The target is a TNase-like domain-containing protein from Chitinophaga.

Target sequence: MPTRFNLVLVFFLCFLTQQLTAHTTVKKAPVKVKGKVVRIIDGDTFELLVKKETYKIRLSAIDAPEKGQDYYQKSRQALADLIFGKMVTVELLNKDRYQRWIGDVYSSNNEYVNGWLIADGHAWHYTKYSKSAPLAAAEANARRQKLGLWAQANPIAPWLFREESKQIGNGKDRTGKKKGPKGKKGVRT

The starting binder is a 64-residue minibinder: MKLTKKEYRQLRKDFRTLLEILRFEYPGKMSEEELEEEIREQTKLKLGKVRRKRRRRRRRRRRR

Computed backbone of the complex, before any changes:
Amino acid sequence: MPTRFNLVLVFFLCFLTQQLTAHTTVKKAPVKVKGKVVRIIDGDTFELLVKKETYKIRLSAIDAPEKGQDYYQKSRQALADLIFGKMVTVELLNKDRYQRWIGDVYSSNNEYVNGWLIADGHAWHYTKYSKSAPLAAAEANARRQKLGLWAQANPIAPWLFREESKQIGNGKDRTGKKKGPKGKKGVRT
Amino acid sequence: MKLTKKEYRQLRKDFRTLLEILRFEYPGKMSEEELEEEIREQTKLKLGKVRRKRRRRRRRRRRR
């Protein structure tokens, strides 16, 4: 009797666990929101008004120049020129620790805004978080044509700029360790 | 820069929308100075968009 009772209890608990798991996963289908772009924060971040609620959106897969970096204001203006005051659709992927939604952004004509910014040289393809072949190809084409930020002699990736700024802020600027070619290929001549 | 009547009306509408959002989403979080600065920054972005549209129209007319 005890072994059969324990086995039934184990099956019952496993069944309840499966029901709880299935219930919690049902809400995880991709969420799309549609709203008006009401505030531009920087070249890859904006606020979206959906009915009476605002969403802080970070464009997925791209990285725009940082404040204090060259091209920052131009990148910010490029995003504004494209979406400010317009209705867009955002596919919400996940939320970061800063309460921003990471998302793919589409114009009312269903144009991929994240990709457009890369293609015209207004942002970098963020290869640490994205293996998109179309975005990589769009960036390579923008580089070849020296579009936007690629017209600069030595453009520095925003993620490298952030790392260099941390080292300077730690009092290493005078004795400066040379930045190694971390994530940067050497130029052969 | 001199705005057209249509451009001015649209900018006022956008300003009112931004003000409503900032007061709704950030009640008591922004000083009056911070609110003015944010409105000024967003207005600059809108004016930049207007200026680029005018440059494109002027270039098309001159090429004719």

The site on the target spans strand residues Lys36, Val38, Arg39, Ile40, Glu47, Leu49, Thr54, Lys56 and Gly85, helix residues Arg76, Gln77, Ala80 and Asp81, and the loop residue Phe84. None of these binders has been made or tested, so every structure and outcome is computed rather than measured.

Each round mutates the best design so far, called the reference. The first reference is the starting binder, which cannot be placed reliably on the target.

## Round 1: K49R

With K49R, the binder's predicted hold on the target loosens. The mutation keeps a positive charge in helix 2, trading an amine for a broader guanidinium group. Neither design has a dependable placement, so contacts cannot explain the loss. Lys49 stays.

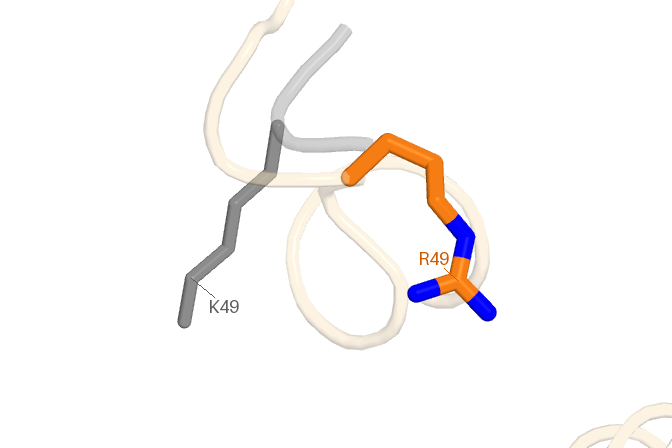
Close-up of K49R with the old binder overlaid on the new pose, the old side chain gray and the new one orange; target residues, blue in these close-ups, are too distant to appear here. In every panel, a dashed line is a polar contact in that particular model; the text goes by what most predictions agree on, which may be fewer bonds.

## Round 2: E25T+Q42W

Flagging E25T+Q42W: predicted to be probably looser than the reference. Helix 1 loses an acid and helix 2 gains a bulky indole, while the binder's position remains uncertain. Neither mutation can be blamed separately, and both are dropped.

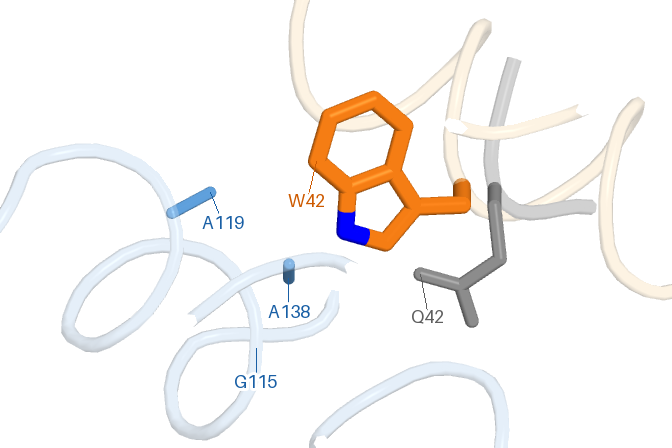
Q42W with target Gly115, Ala119 and Ala138, the old binder overlaid on the new pose.

## Round 3: E25N

When E25N is introduced, the modelled complex is tighter. The binder now settles into a defined position, with Asn25 in helix 1 hydrogen bonding to target Thr54. A short, neutral amide that can both donate and accept hydrogen bonds may suit this spot better than glutamate. The earlier threonine offers no clean comparison, since it came with Q42W. E25N is carried forward.

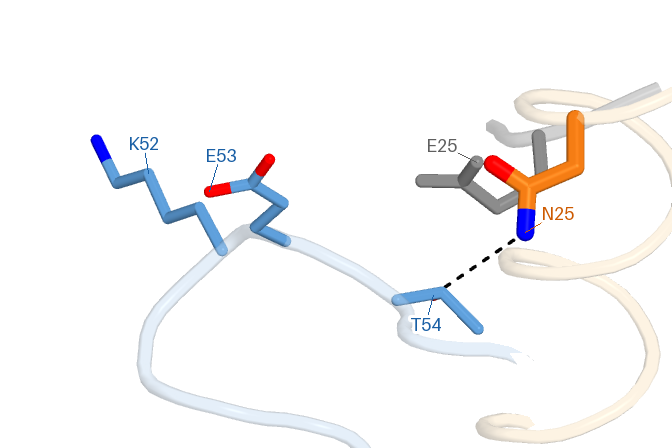
E25N with target Lys52, Glu53 and Thr54.

## Round 4: Q42D

All told, the Q42D variant is predicted to bind far more weakly. Gln42 in helix 2 rests against target Arg39 and Phe84 and hydrogen bonds to the backbone of target Ile40. With aspartate, the binder loses its defined position. The shorter, charged side chain probably cannot reproduce that backbone bond and is costly to bury. Gln42 stays.

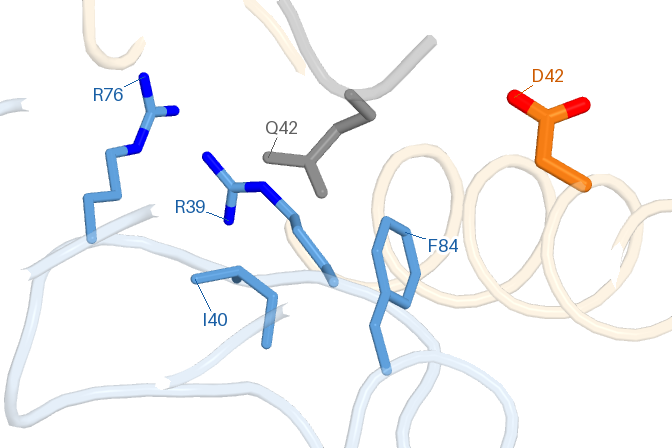
Q42D overlaid on the reference pose, with target Arg39, Ile40, Arg76 and Phe84.

## Round 5: Q10E+F15M

In terms of predicted binding, Q10E+F15M is an improvement over the reference. Both positions lie in helix 1. Position 10 makes no lasting target contact before or after, while Met15 grazes target Phe84 where Phe15 had no consistent partner. So light a touch hardly explains the gain, and neither mutation is tested alone. Both are carried forward.

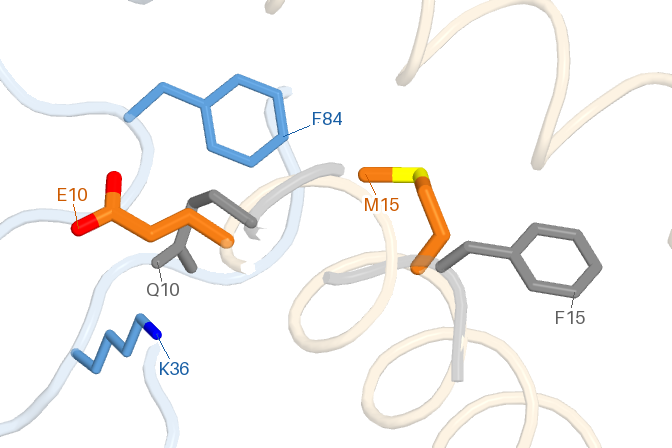
Q10E+F15M with target Lys36 and Phe84.

## Round 6: E41R

Computed binding under E41R is severely impaired. Glu41 in helix 2 forms a salt bridge with target Arg76, and the variant cannot be placed reliably. Reversing the charge likely turns an attraction into repulsion between arginines. Glu41 stays.

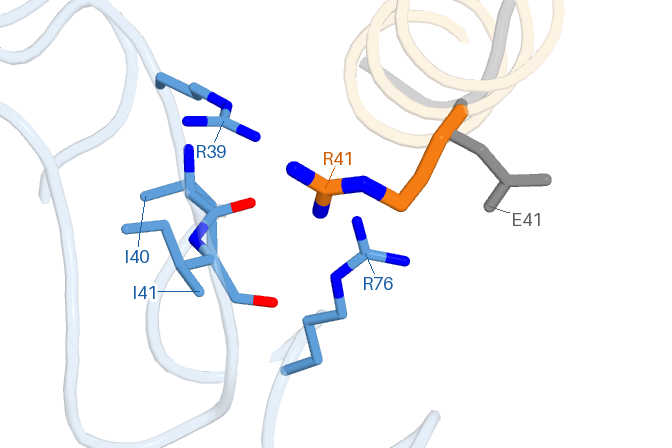
E41R overlaid on the reference pose, with target Arg39, Ile40, Ile41 and Arg76.

## Round 7: L45Y

With L45Y, the modelled hold on the target loosens sharply. Leu45 in helix 2 nestles among target Ile40, Arg76, Gln77, Ala80 and Phe84, and its backbone hydrogen bonds to Gln77. The tyrosine variant has no settled position. A pocket that fits leucine plausibly lacks room for a longer, rigid ring with a polar tip. Leu45 stays.

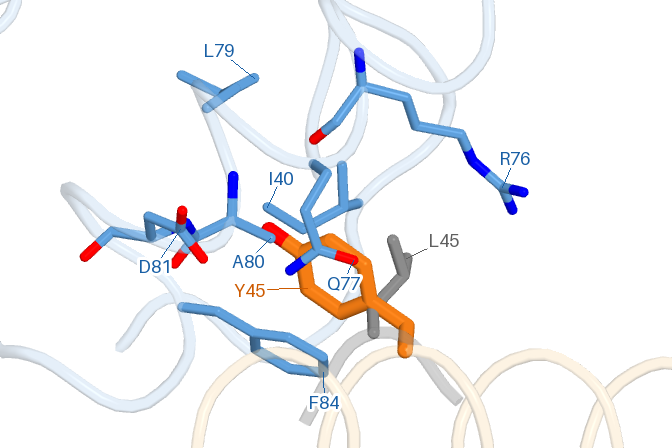
L45Y overlaid on the reference pose, with target residues including Ile40, Arg76, Gln77, Ala80 and Phe84.

## Round 8: K44L+L45Y

Flagging K44L+L45Y: expected to be far looser than the reference. In helix 2, Lys44 only brushes target Gln77, whereas Leu45 fills its pocket. The double mutant has no trustworthy placement. L45Y alone already produces a large loss, so this round says little about K44L, except that it does not rescue the tyrosine. Both are dropped.

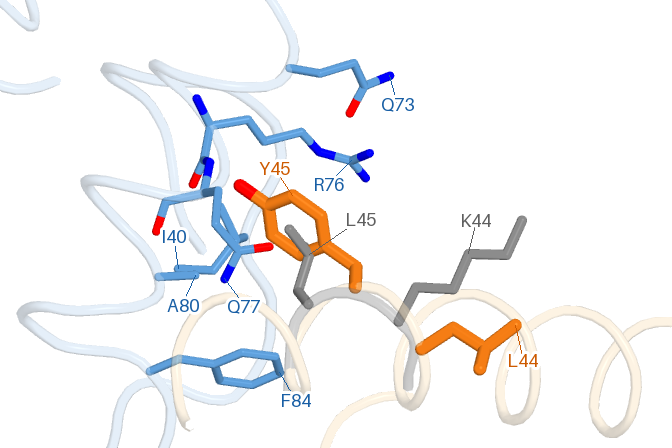
K44L+L45Y overlaid on the reference pose, with target Ile40, Gln73, Arg76, Gln77, Ala80 and Phe84.

## Round 9: Q42M

When Q42M is introduced, the predicted complex is weaker. Binder Met42 lies against target Arg39, Ile40 and Phe84, but glutamine's hydrogen bond to the Ile40 backbone is gone. The loss is smaller than with aspartate, which suggests that a neutral side chain of similar length preserves the fit, while the amide adds something packing cannot replace. Gln42 stays.

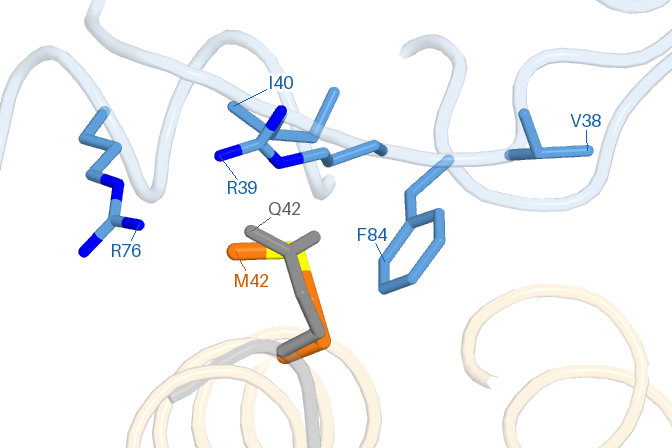
Q42M with target Val38, Arg39, Ile40, Arg76 and Phe84.

## Round 10: E38W

All told, the E38W variant is computed to bind much more weakly. Glu38 in helix 2 forms a salt bridge with target Arg39, and with tryptophan the binder's position becomes uncertain. Either the lost charge or the added bulk could be responsible. Glu38 stays.

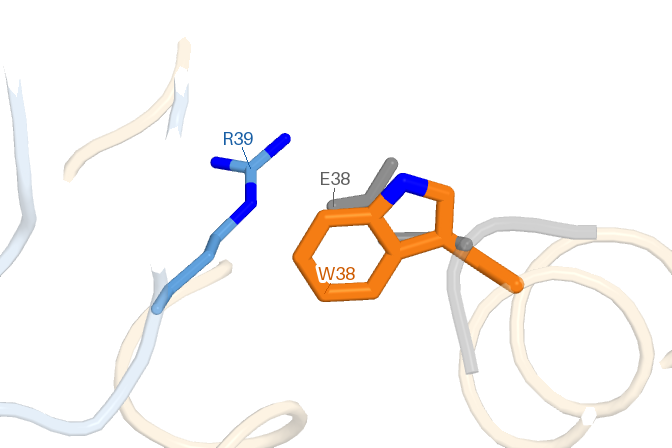
E38W overlaid on the reference pose, with target Arg39.

## Round 11: K44H

In terms of predicted binding, K44H is a step backward from the reference. Binder His44 just skims target Gln77, as Lys44 does. Histidine is shorter, mostly uncharged and generally less favorable in a helix, but the contacts themselves do not explain the result. Lys44 stays.

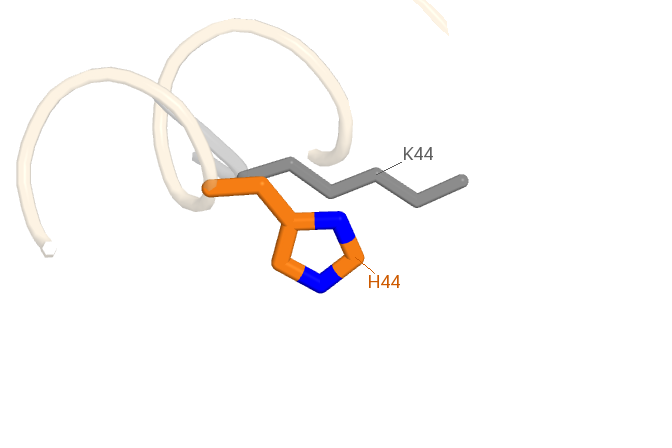
K44H, with no target residue near enough to be drawn.

## Round 12: E38A

Modelled binding under E38A is heavily impaired. Alanine cannot keep the salt bridge from binder Glu38 to target Arg39, and the binder again lacks a clear placement. Since a small, helix-friendly residue fails as tryptophan does, the missing carboxylate is the likely common cause. The reference is unchanged.

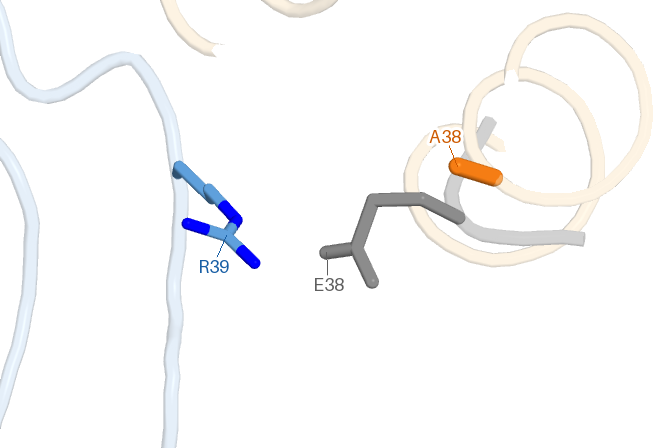
E38A overlaid on the reference pose, with target Arg39.

## Round 13: D14E+L22A

With D14E+L22A, the binder's predicted hold loosens greatly. In helix 1, Asp14 forms a salt bridge with target Lys36 and Leu22 leans on target Arg39. The variant has no reliable position. Lengthening the acid may misalign its charge, and trimming leucine may strip nonpolar support from the arginine, but the effects cannot be separated. Both mutations are dropped.

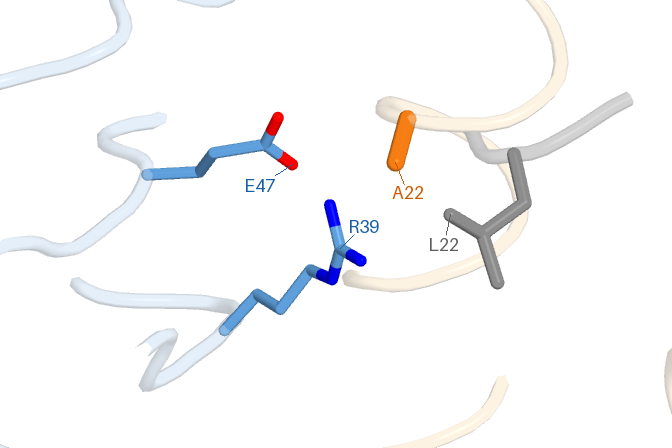
L22A overlaid on the reference pose, with target Arg39 and Glu47.

## Round 14: R52M

Flagging R52M: probably indistinguishable from the reference in predicted binding. Arg52 in helix 2 forms a salt bridge with target Asp81. Met52 still touches Asp81 without pairing charges, and binder Lys49 gains contact with target Phe84. Either the bridge contributes little or the new packing offsets its loss. With no gain, Arg52 stays.

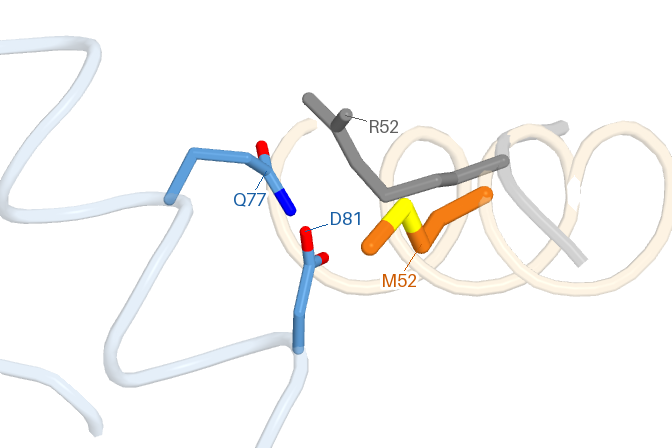
R52M with target Gln77 and Asp81.

## Round 15: K46M

When K46M is introduced, the computed complex is tighter. Position 46 in helix 2 sits against target Phe84 before and after, and binder Gln42 gains packing against target Ile40. Methionine keeps a long, flexible chain but sheds the charge, which probably makes it a better neighbor for a phenyl ring. K46M is carried forward.

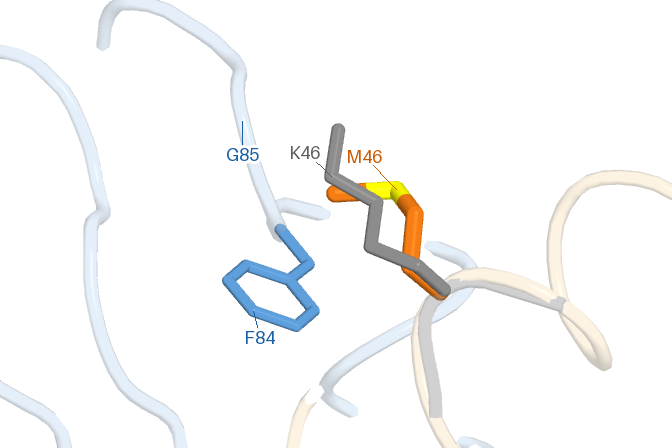
K46M with target Phe84 and Gly85.

## Round 16: M46Y

All told, the M46Y variant is predicted to bind more strongly. Binder Tyr46 keeps the contact with target Phe84, and binder Lys49 now also rests on target Ala80. An aromatic ring may offer Phe84 a broader, firmer surface, consistent with the progression from lysine through methionine to tyrosine. M46Y is kept.

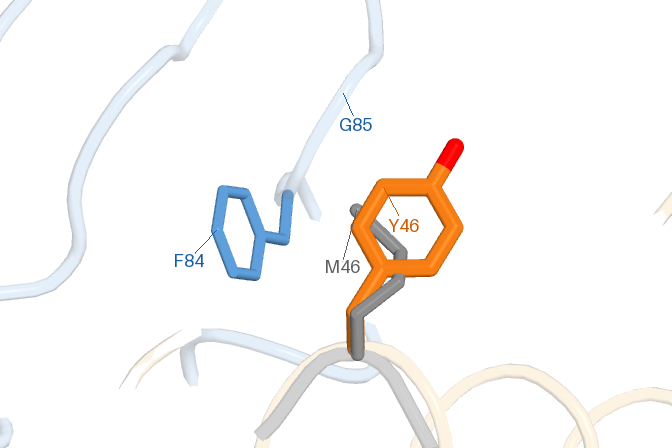
M46Y with target Phe84 and Gly85.

## The final design

The best design is the round 16 variant, which carries Q10E+F15M+E25N+K46Y relative to the start. Its predicted binding is far better than that of the starting binder, and its interface is modelled with confidence.

Final sequence: MKLTKKEYRELRKDMRTLLEILRFNYPGKMSEEELEEEIREQTKLYLGKVRRKRRRRRRRRRRR

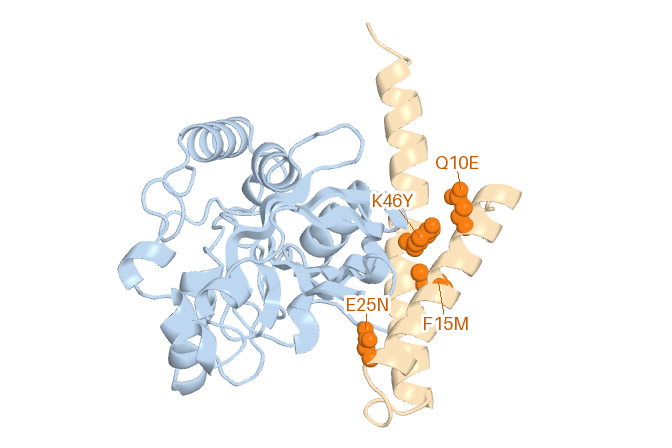
The whole final complex, with the target pale blue, the binder pale orange and the side chains that differ from the start as orange spheres.

## What this target wants

The predictions favor a binder whose helix 2 covers the patch around target Ile40, Ala80 and Phe84. Binder position 45 favors leucine, which fills the pocket there. Position 42 favors glutamine, which combines packing with a hydrogen bond to the Ile40 backbone. Position 46 favors an uncharged partner for Phe84, with tyrosine the best of those tried. Beside this core, acids are favored at binder positions 38 and 41, facing target Arg39 and Arg76 respectively.

In helix 1, the predictions favor asparagine at position 25 as a partner for target Thr54. Binder Asp14 and Leu22 are worth keeping, although they are tested only together. Other modelled contacts are never varied: binder Leu18 meets target Arg39, binder Ile21 covers target Val38, Leu49 and Thr54, and binder Tyr26, in the loop, hydrogen bonds to target Glu47.

Farther along helix 2, Lys49 lies across target Ala80, Asp81 and Phe84 and hydrogen bonds to the Phe84 backbone. Arginine fares worse there, though it is tried only before the binder has a defined position. Binder position 52 appears more tolerant, accepting methionine in place of its salt bridge to target Asp81.

The predictions argue against removing the acid at binder position 38, reversing the charge at 41, giving up the amide at 42 or placing histidine at 44. They also disfavor tyrosine in the pocket at 45, even though the same ring is welcome next door at 46.